Interviewer: What surface does this antibody Fv cover on its target, a YozE family protein from Mesorhizobium?

Designer: A largely helical face and its neighbouring loops, mixing aromatic, aliphatic and charged side chains. Every structure and binding effect here is a computed prediction, not a measurement.

Interviewer: The target sequence is: MTFNEFITSRRVVDNPYGDFIKQAQGDQCFPAIENWEQIVEYIRDRRLRRGATAAALTVWRHYLSKTRLN

The starting Fv is: VH: EVQLQQSGAELVRPGALVKLSCKASGFDFTYTDSHWVKQRPEQGLELIGWINGYDGNTIYDPKFQDKASITADTSSNTAYLQLSSLTSEDTAVYYCARPGWTLKVYWGQGTTLTVSS VL: DIKMTQSPSSMSASLGESVTITCKASRDISNVLSWYQQKPWKSPKTLIYYASNLADGVPSRFSGSGSGQDYSLTISSLESDDTATYYCLQIVGLPWTFGSGTKLELK

The predicted pose of the binder on its target:
């Protein structure tokens, strides 16, 4: 499962985690993400608000947890 | 004020079972991971495992696979660590740790477990 | 797993000196690294998070630096209260991984 597939399948909850999911799902040009460095670049390139990095890190770790189980 | 409040110290006999708790308050930790960390006297920090706050998925370090069981109650914002078949090797301080909605990790005060005959 | 190589394992220093502790990650962790101080019988205390951000209530004589795979904690103007064990931690990957610790003693 890719990170982009994981993002597409997430429900948007009303918290910082969900804010990042909504941003990513709504971005028609969301890049292929394979590592954390690329998420940092995405945040910079889209000039996302303060707190976006912490929200994205929570989403990223959830993805890693999911993929470690197979 | 952010707090991770852990349950009190335990003195137990070998072979017993114990369940430790860690309640988070003062911040919304929904969907963050709850981690459990072991520290034996004069030793470093060892990750036991974690539970994902979004889907309840648990992952354990292989050396704790048959020792530890991690659960959570999201409605009370509380994580649990159950340790079974206790031996003197389980005598340690046990910490919970959780990332918040910041880049910072929050630590509980620790729970001392003493296993003695 | 991301390996964290922390050095030195122990050191002695005098009051007023500056010391530097290092952690090297086995791969790029993009500044998602924290430094902790731990005293006997106490939980770890956050000093630095995201490589260089000073935690609230921590004296400015503590500073963090680095990027990519290489990170440092510098403690300037050492005080006797700085006798402790120091750890780095990366949280970008799962599992979390700690450095092995640096035990600092004042002469």
């Amino acid at each position: 499962m890719t990170f982009n597939e994981f993002i597409t399948s997430r429900r948007v909850v009303d918290n910082p985690y969900g804010d990042f999911i909504k941003q990513a799902q709504g971005d028609q040009c969301f890049p292929a993400i394979e590592n954390w460095e690329q998420i940092v670049e995405y945040i910079r390139d889209r000039r996302l608000r303060r707190g976006a990095t912490a929200a994205a890190l929570t989403v990223w770790r959830h993805y890693l947890s999911k993929t470690r189980l197979n | 004020e952010v707090q991770l409040q852990q349950s009190g110290a335990e003195l137990v006999r070998p072979g017993a079972l114990v369940k430790l708790s860690c309640k988070a308050s003062g911040f919304d930790f929904t969907y963050t991971d709850s981690h459990w960390v072991k520290q034996r006297p004069e030793q470093g920090l060892e990750l036991i495992g974690w539970i994902n706050g979004y889907d309840g998925n648990t992952i354990y370090d292989p050396k704790f696979q048959d020792k530890a069981s991690i659960t959570a109650d999201t409605s009370s914002n509380t994580a649990y660590l159950q340790l079974s078949s206790l031996t003197s090797e389980d005598t340690a301080v046990y910490y919970c740790a959780r990332p918040g909605w910041t880049l910072k990790v929050y630590w509980g005060q620790g729970t001392t477990l003493t296993v003695s005959s | 797993d991301i390996k964290m190589t922390q050095s030195p394992s122990s050191m002695s220093a005098s009051l007023g000196e500056s010391v530097t502790i290092t952690c090297k990650a086995s791969r790029d962790i993009s500044n998602v690294l924290s430094w902790y101080q731990q005293k006997p019988w106490k939980s770890p205390k956050t000093l630095i998070y995201y490589a260089s951000n000073l935690a609230d209530g921590v004296p400015s004589r503590f500073s963090g630096s680095g990027s990519g795979q290489d990170y440092s904690l510098t403690i300037s103007s050492l005080e006797s209260d700085d006798t402790a064990t120091y750890y780095c931690l990366q949280i970008v990957g799962l599992p979390w991984t700690f450095g092995s610790g640096t035990k600092l003693e004042l002469k």

Numbering runs sequentially along each chain. HC and LC mark the binder's heavy and light chains, and unmarked residues are the target's. Each round is compared with the parent, the best design so far. What would you expect from L to R at HC position 103?

Designer: Much weaker predicted binding, so the parent stays. HC L103, in CDR-H3, rests against T53 and A54, and with arginine no reliable bound arrangement emerges. Those small, uncharged helix residues probably cannot accommodate a long, charged side chain.

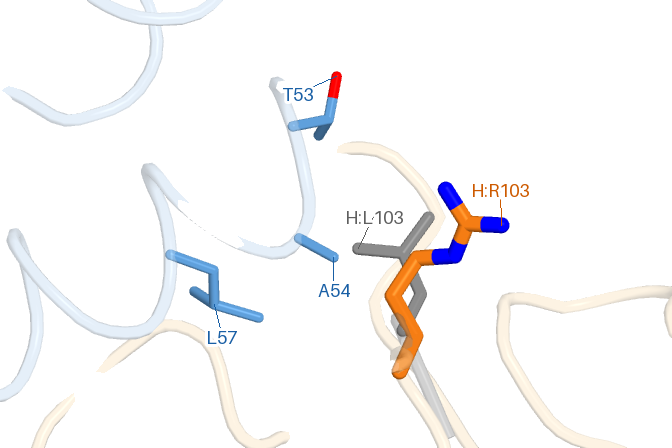
L to R at HC position 103 beside T53, A54 and L57, with the old side chain gray, the new one orange and target residues blue. Here and below, any dashes link polar atoms that lie close in one sampled model; some don't hold up in repeat predictions, and the text doesn't count them.

Interviewer: Does L to I at that position strengthen the hold?

Designer: No, predicted binding stays roughly level, and the parent stands. Isoleucine covers the same T53 and A54, although HC W101 loses touch with N15. Either aliphatic shape seems to suit this patch.

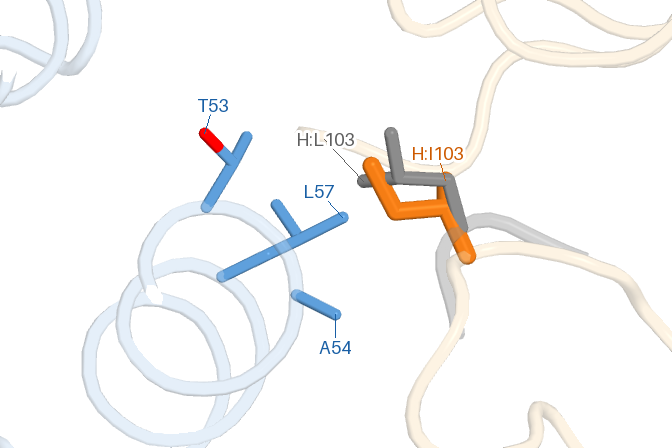
L to I at HC position 103, with T53, A54 and L57.

Interviewer: Give me a call on I to L at LC position 29: keep, cut, or indifferent?

Designer: Keep; predicted binding improves, making this the parent. In CDR-L1, isoleucine only grazes W36, whereas the leucine's backbone hydrogen-bonds to it. LC S30 also reaches V40, while HC Y31 leaves V13 and LC D1 loses its salt bridge to R68. Since the new bond uses the backbone, I infer that leucine helps by positioning the loop.

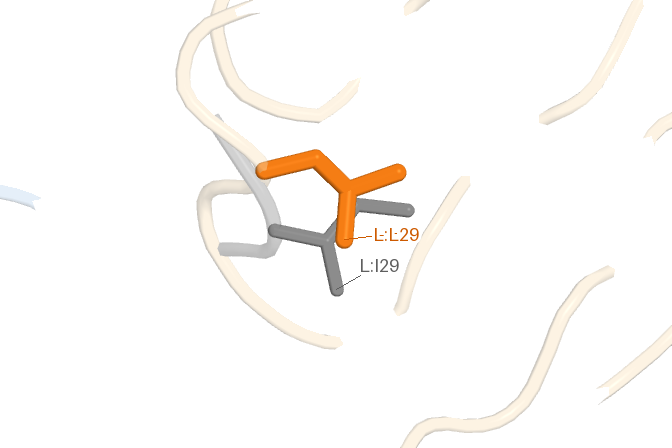
I to L at LC position 29, with no target residue near enough to draw.

Interviewer: Does G to Q at HC position 100 give better affinity than the parent?

Designer: No, predicted affinity is poorer, so we drop it. Neither residue makes a lasting target contact from this CDR-H3 position. HC Y31 gains V13 and Y17, but HC Y54 loses Y17 and LC L94 loses S65. The loop may need glycine's small size or backbone freedom.

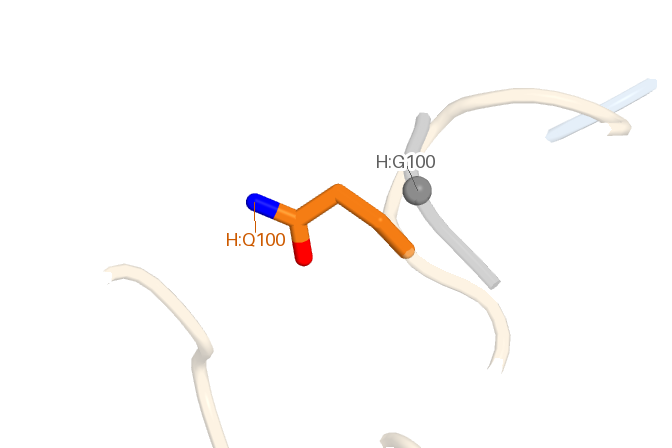
G to Q at HC position 100, with no target residue close enough to show.

Interviewer: Is binding enhanced by W to V at HC position 101?

Designer: No, it is diminished in the prediction, and tryptophan stays. Its broad ring lies against P16, Y17 and T58, while valine merely brushes G51 and A54. LC L94 also loses its backbone hydrogen bond to R68. Valine looks too small to span this surface.

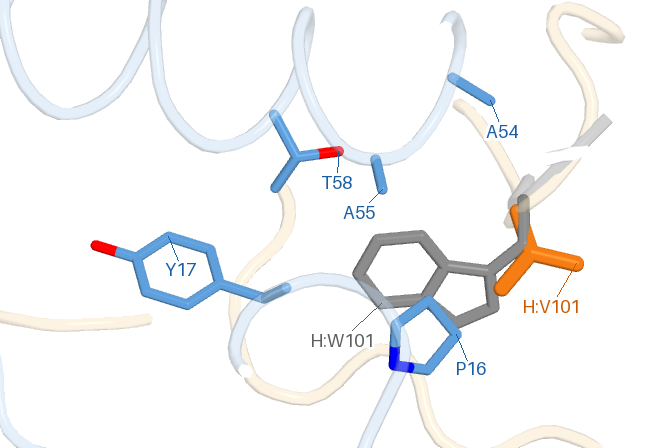
W to V at HC position 101, with P16, Y17, A54, A55 and T58.

Interviewer: What do you expect D to Y at HC position 55 to do?

Designer: Probably weaken binding, so it goes. This CDR-H2 aspartate hydrogen-bonds to H62 and forms a salt bridge with K66. Tyrosine still touches H62 but makes neither bond, and HC N57 loses a hydrogen bond to the S65 backbone. An uncharged ring seems a poor substitute for a carboxylate here.

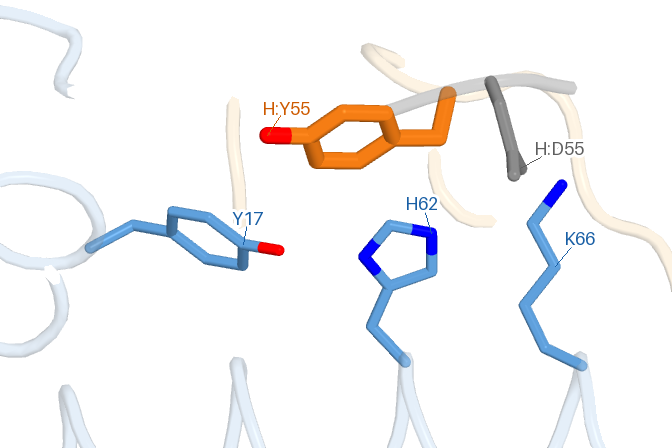
D to Y at HC position 55, with Y17, H62 and K66.

Interviewer: Does T to N at HC position 102 tighten the grip?

Designer: Yes, modelled binding strengthens, and this becomes the parent. Both residues only skim A54 from CDR-H3, while LC Y50 loses T53 and LC L94 loses L64. The contacts don't explain the gain.

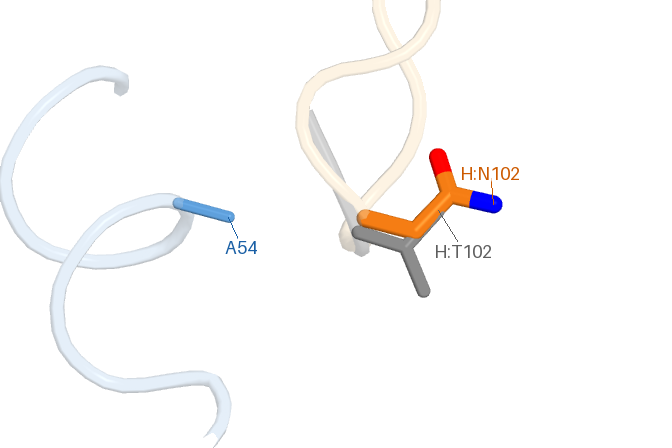
T to N at HC position 102, with A54.

Interviewer: Your call on P to I at HC position 99?

Designer: Cut; predicted binding worsens sharply. Both residues have only glancing contact with R61. LC L94 stops leaning on R61, yet HC L103 gains L57, LC Y50 regains T53, and the LC G93 backbone bonds to R61. That hardly explains so large a drop; perhaps proline's rigid ring holds CDR-H3 in shape.

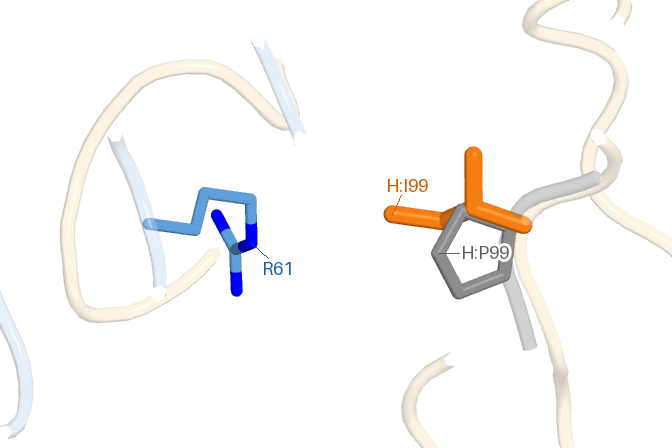
P to I at HC position 99, with R61.

Interviewer: Does L to P at LC position 29 improve on the parent's affinity?

Designer: No, computed affinity is poorer, so leucine remains. The backbone hydrogen bond to W36 fades to a faint touch, and LC S30 leaves V40, although LC V92 gains L57 and LC L94 regains L64. Proline may bend CDR-L1 unfavorably.

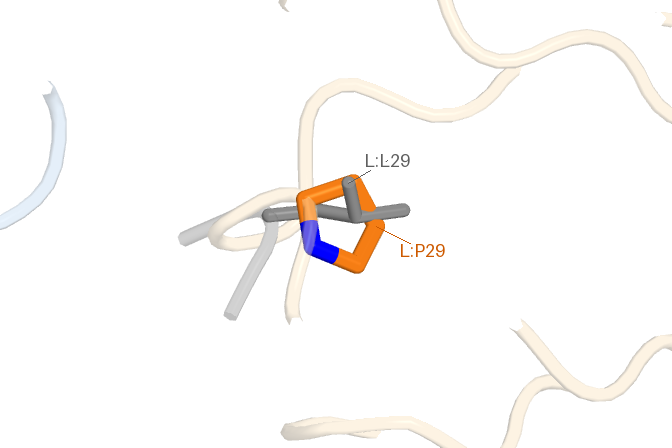
L to P at LC position 29, with no target residue within drawing range.

Interviewer: Is binding enhanced by L to A there?

Designer: No, it is predicted to be greatly diminished, and we discard the swap. Alanine keeps no stable target contact, and LC S30 again leaves V40 while LC L94 regains L64. With isoleucine, proline and alanine all trailing leucine, I suspect that both bulk and shape matter for supporting the loop.

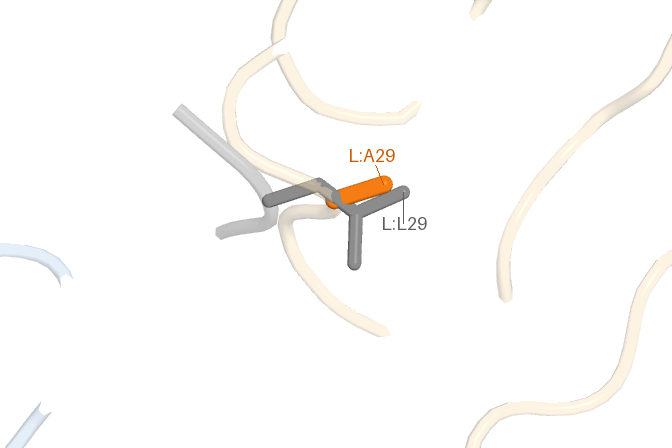
L to A at LC position 29, with no target residue near enough to appear.

Interviewer: What would you expect of P to L at LC position 95?

Designer: Probably stronger binding, and it becomes the parent. Proline in this CDR-L3 position has no persistent target contact, and leucine just reaches R61. The larger changes are across the interface: HC Y31 gains a hydrogen bond to R11, HC D33 to H62, and HC H35 to R61. Meanwhile HC Y31 leaves N15, HC Y54 leaves H62, and HC D55 loses its bond to H62. The benefit may come from reseating the heavy chain.

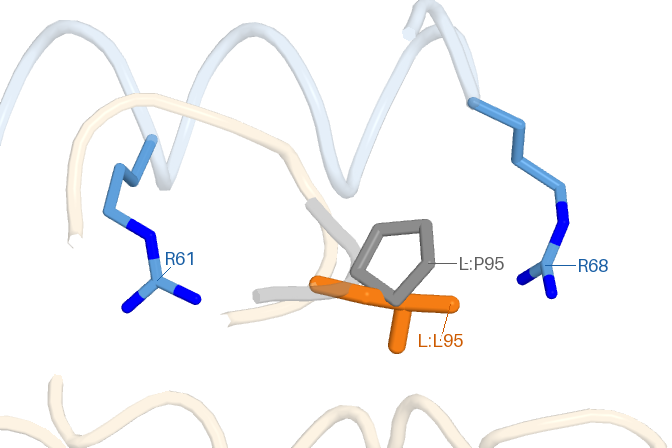
P to L at LC position 95, with R61 and R68.

Interviewer: Does Y to D at HC position 54 strengthen the hold?

Designer: No, predicted binding barely moves, so we keep the parent. This CDR-H2 tyrosine lies against R10, R11 and Y17 and hydrogen-bonds to the R11 backbone. Aspartate trades all that for a salt bridge with R10. HC N57 gains a bond to R68, but HC D33 loses its salt bridge to R61 and LC L94 leaves S65. The gains and losses apparently cancel.

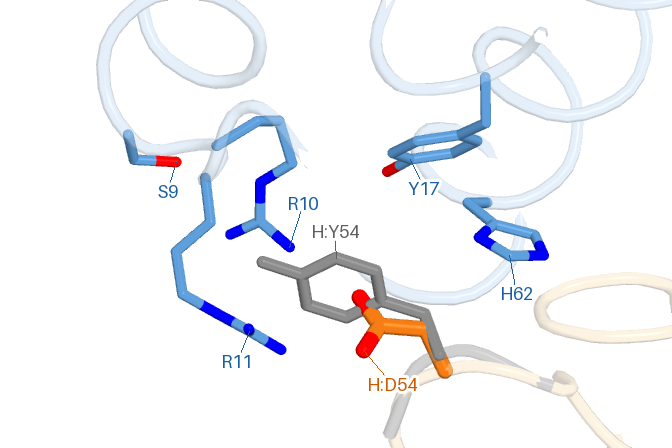
Y to D at HC position 54, with S9, R10, R11, Y17 and H62.

Interviewer: Keep, cut, or indifferent on N to D at HC position 57?

Designer: Indifferent; computed binding is flat, and the parent holds. Asparagine, also in CDR-H2, now only grazes S65. Aspartate forms a salt bridge with K66, as does HC D55, while HC Y31 loses its bond to R11. Charge pairs may add little here because water competes for them.

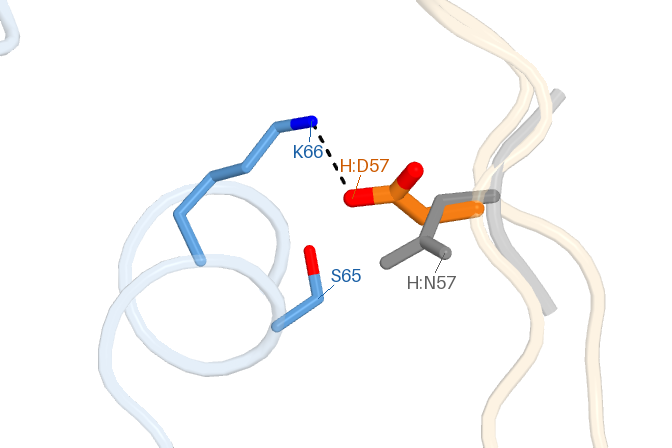
N to D at HC position 57, with S65 and K66.

Interviewer: Does S to D at LC position 30 give better affinity?

Designer: No, predicted affinity is about equal, so serine stays. It touches V40, and aspartate extends that contact to W36 and E37. But it brings negative charge close to E37, and LC L29 loses its backbone bond to W36, which plausibly offsets the wider contact.

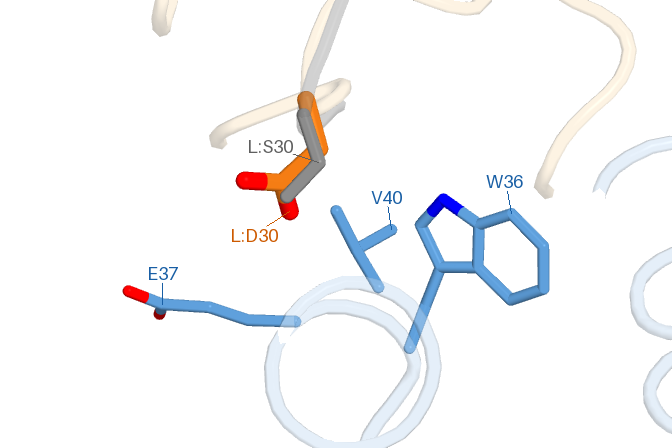
S to D at LC position 30, with W36, E37 and V40.

Interviewer: Is binding enhanced by R to S at LC position 27?

Designer: No, it is essentially unaltered in the prediction, as is the choice of parent. The CDR-L1 arginine hydrogen-bonds to the backbone of N70, and serine makes no lasting contact. That bond, at the very end of the target chain, seems dispensable.

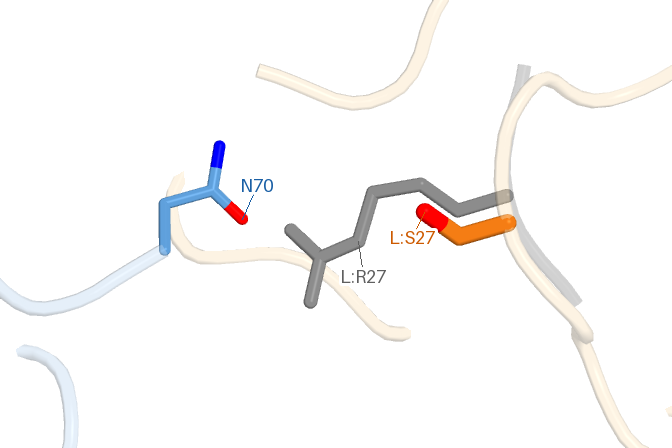
R to S at LC position 27, with N70.

Interviewer: What would I to L at LC position 91 do to binding?

Designer: Probably nothing, so we don't carry it forward. Isoleucine in CDR-L3 sits against L57, whereas leucine only brushes L57 and R61, and LC V32 picks up L57. The HC D33 salt bridge to R61, the LC L29 bond to W36 and the LC S30 contact with V40 all disappear. The contacts don't explain the level result, but they caution against crediting any one of those interactions too heavily.

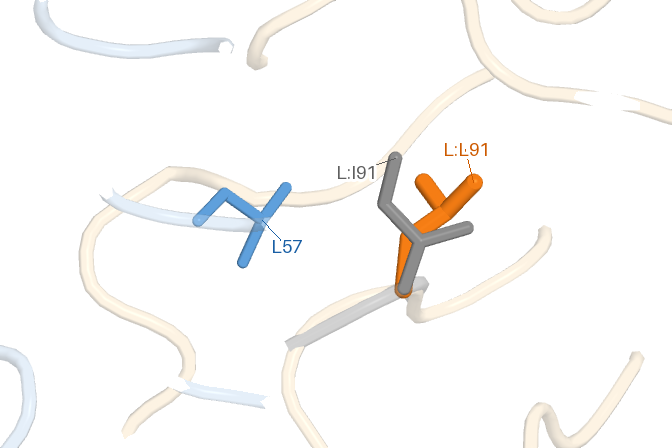
I to L at LC position 91, with L57.

Interviewer: Which design comes out best overall?

Designer: The one combining I to L at LC position 29, T to N at HC position 102, and P to L at LC position 95. It is predicted to bind far better than the start, with a confidently modelled interface.

Its sequence is: VH: EVQLQQSGAELVRPGALVKLSCKASGFDFTYTDSHWVKQRPEQGLELIGWINGYDGNTIYDPKFQDKASITADTSSNTAYLQLSSLTSEDTAVYYCARPGWNLKVYWGQGTTLTVSS VL: DIKMTQSPSSMSASLGESVTITCKASRDLSNVLSWYQQKPWKSPKTLIYYASNLADGVPSRFSGSGSGQDYSLTISSLESDDTATYYCLQIVGLLWTFGSGTKLELK

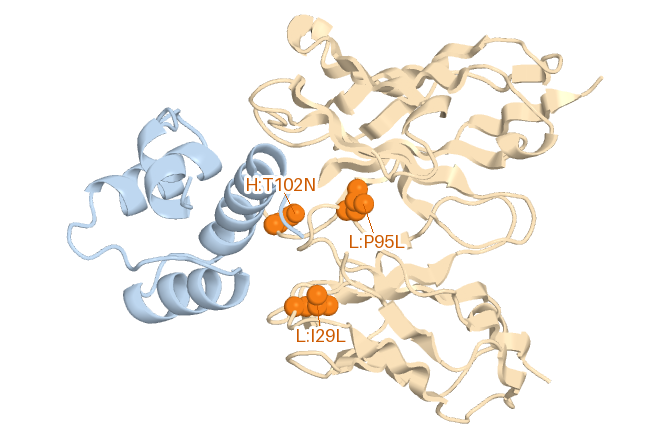
The final complex, with the target pale blue, the binder pale orange and side chains that differ from the start as orange spheres.

Interviewer: So what does this target want from a binder?

Designer: The predictions favor a broad aromatic at HC 101 against P16, Y17 and T58, and leucine or isoleucine at HC 103 over T53 and A54. Around R61, H62 and S65 they place polar partners, HC D33, HC H35 and HC N52, with LC L94 along L64 to L69, though none of those is varied. They also favor residues that probably shape the loops: proline at HC 99, glycine at HC 100, asparagine at HC 102, and leucine at LC 29 and LC 95.

They disfavor arginine at HC 103, valine at HC 101, tyrosine replacing HC D55, glutamine at HC 100, and especially isoleucine at HC 99 or alanine at LC 29. Extra acidic residues facing R10 or K66 make salt bridges but bring no predicted gain.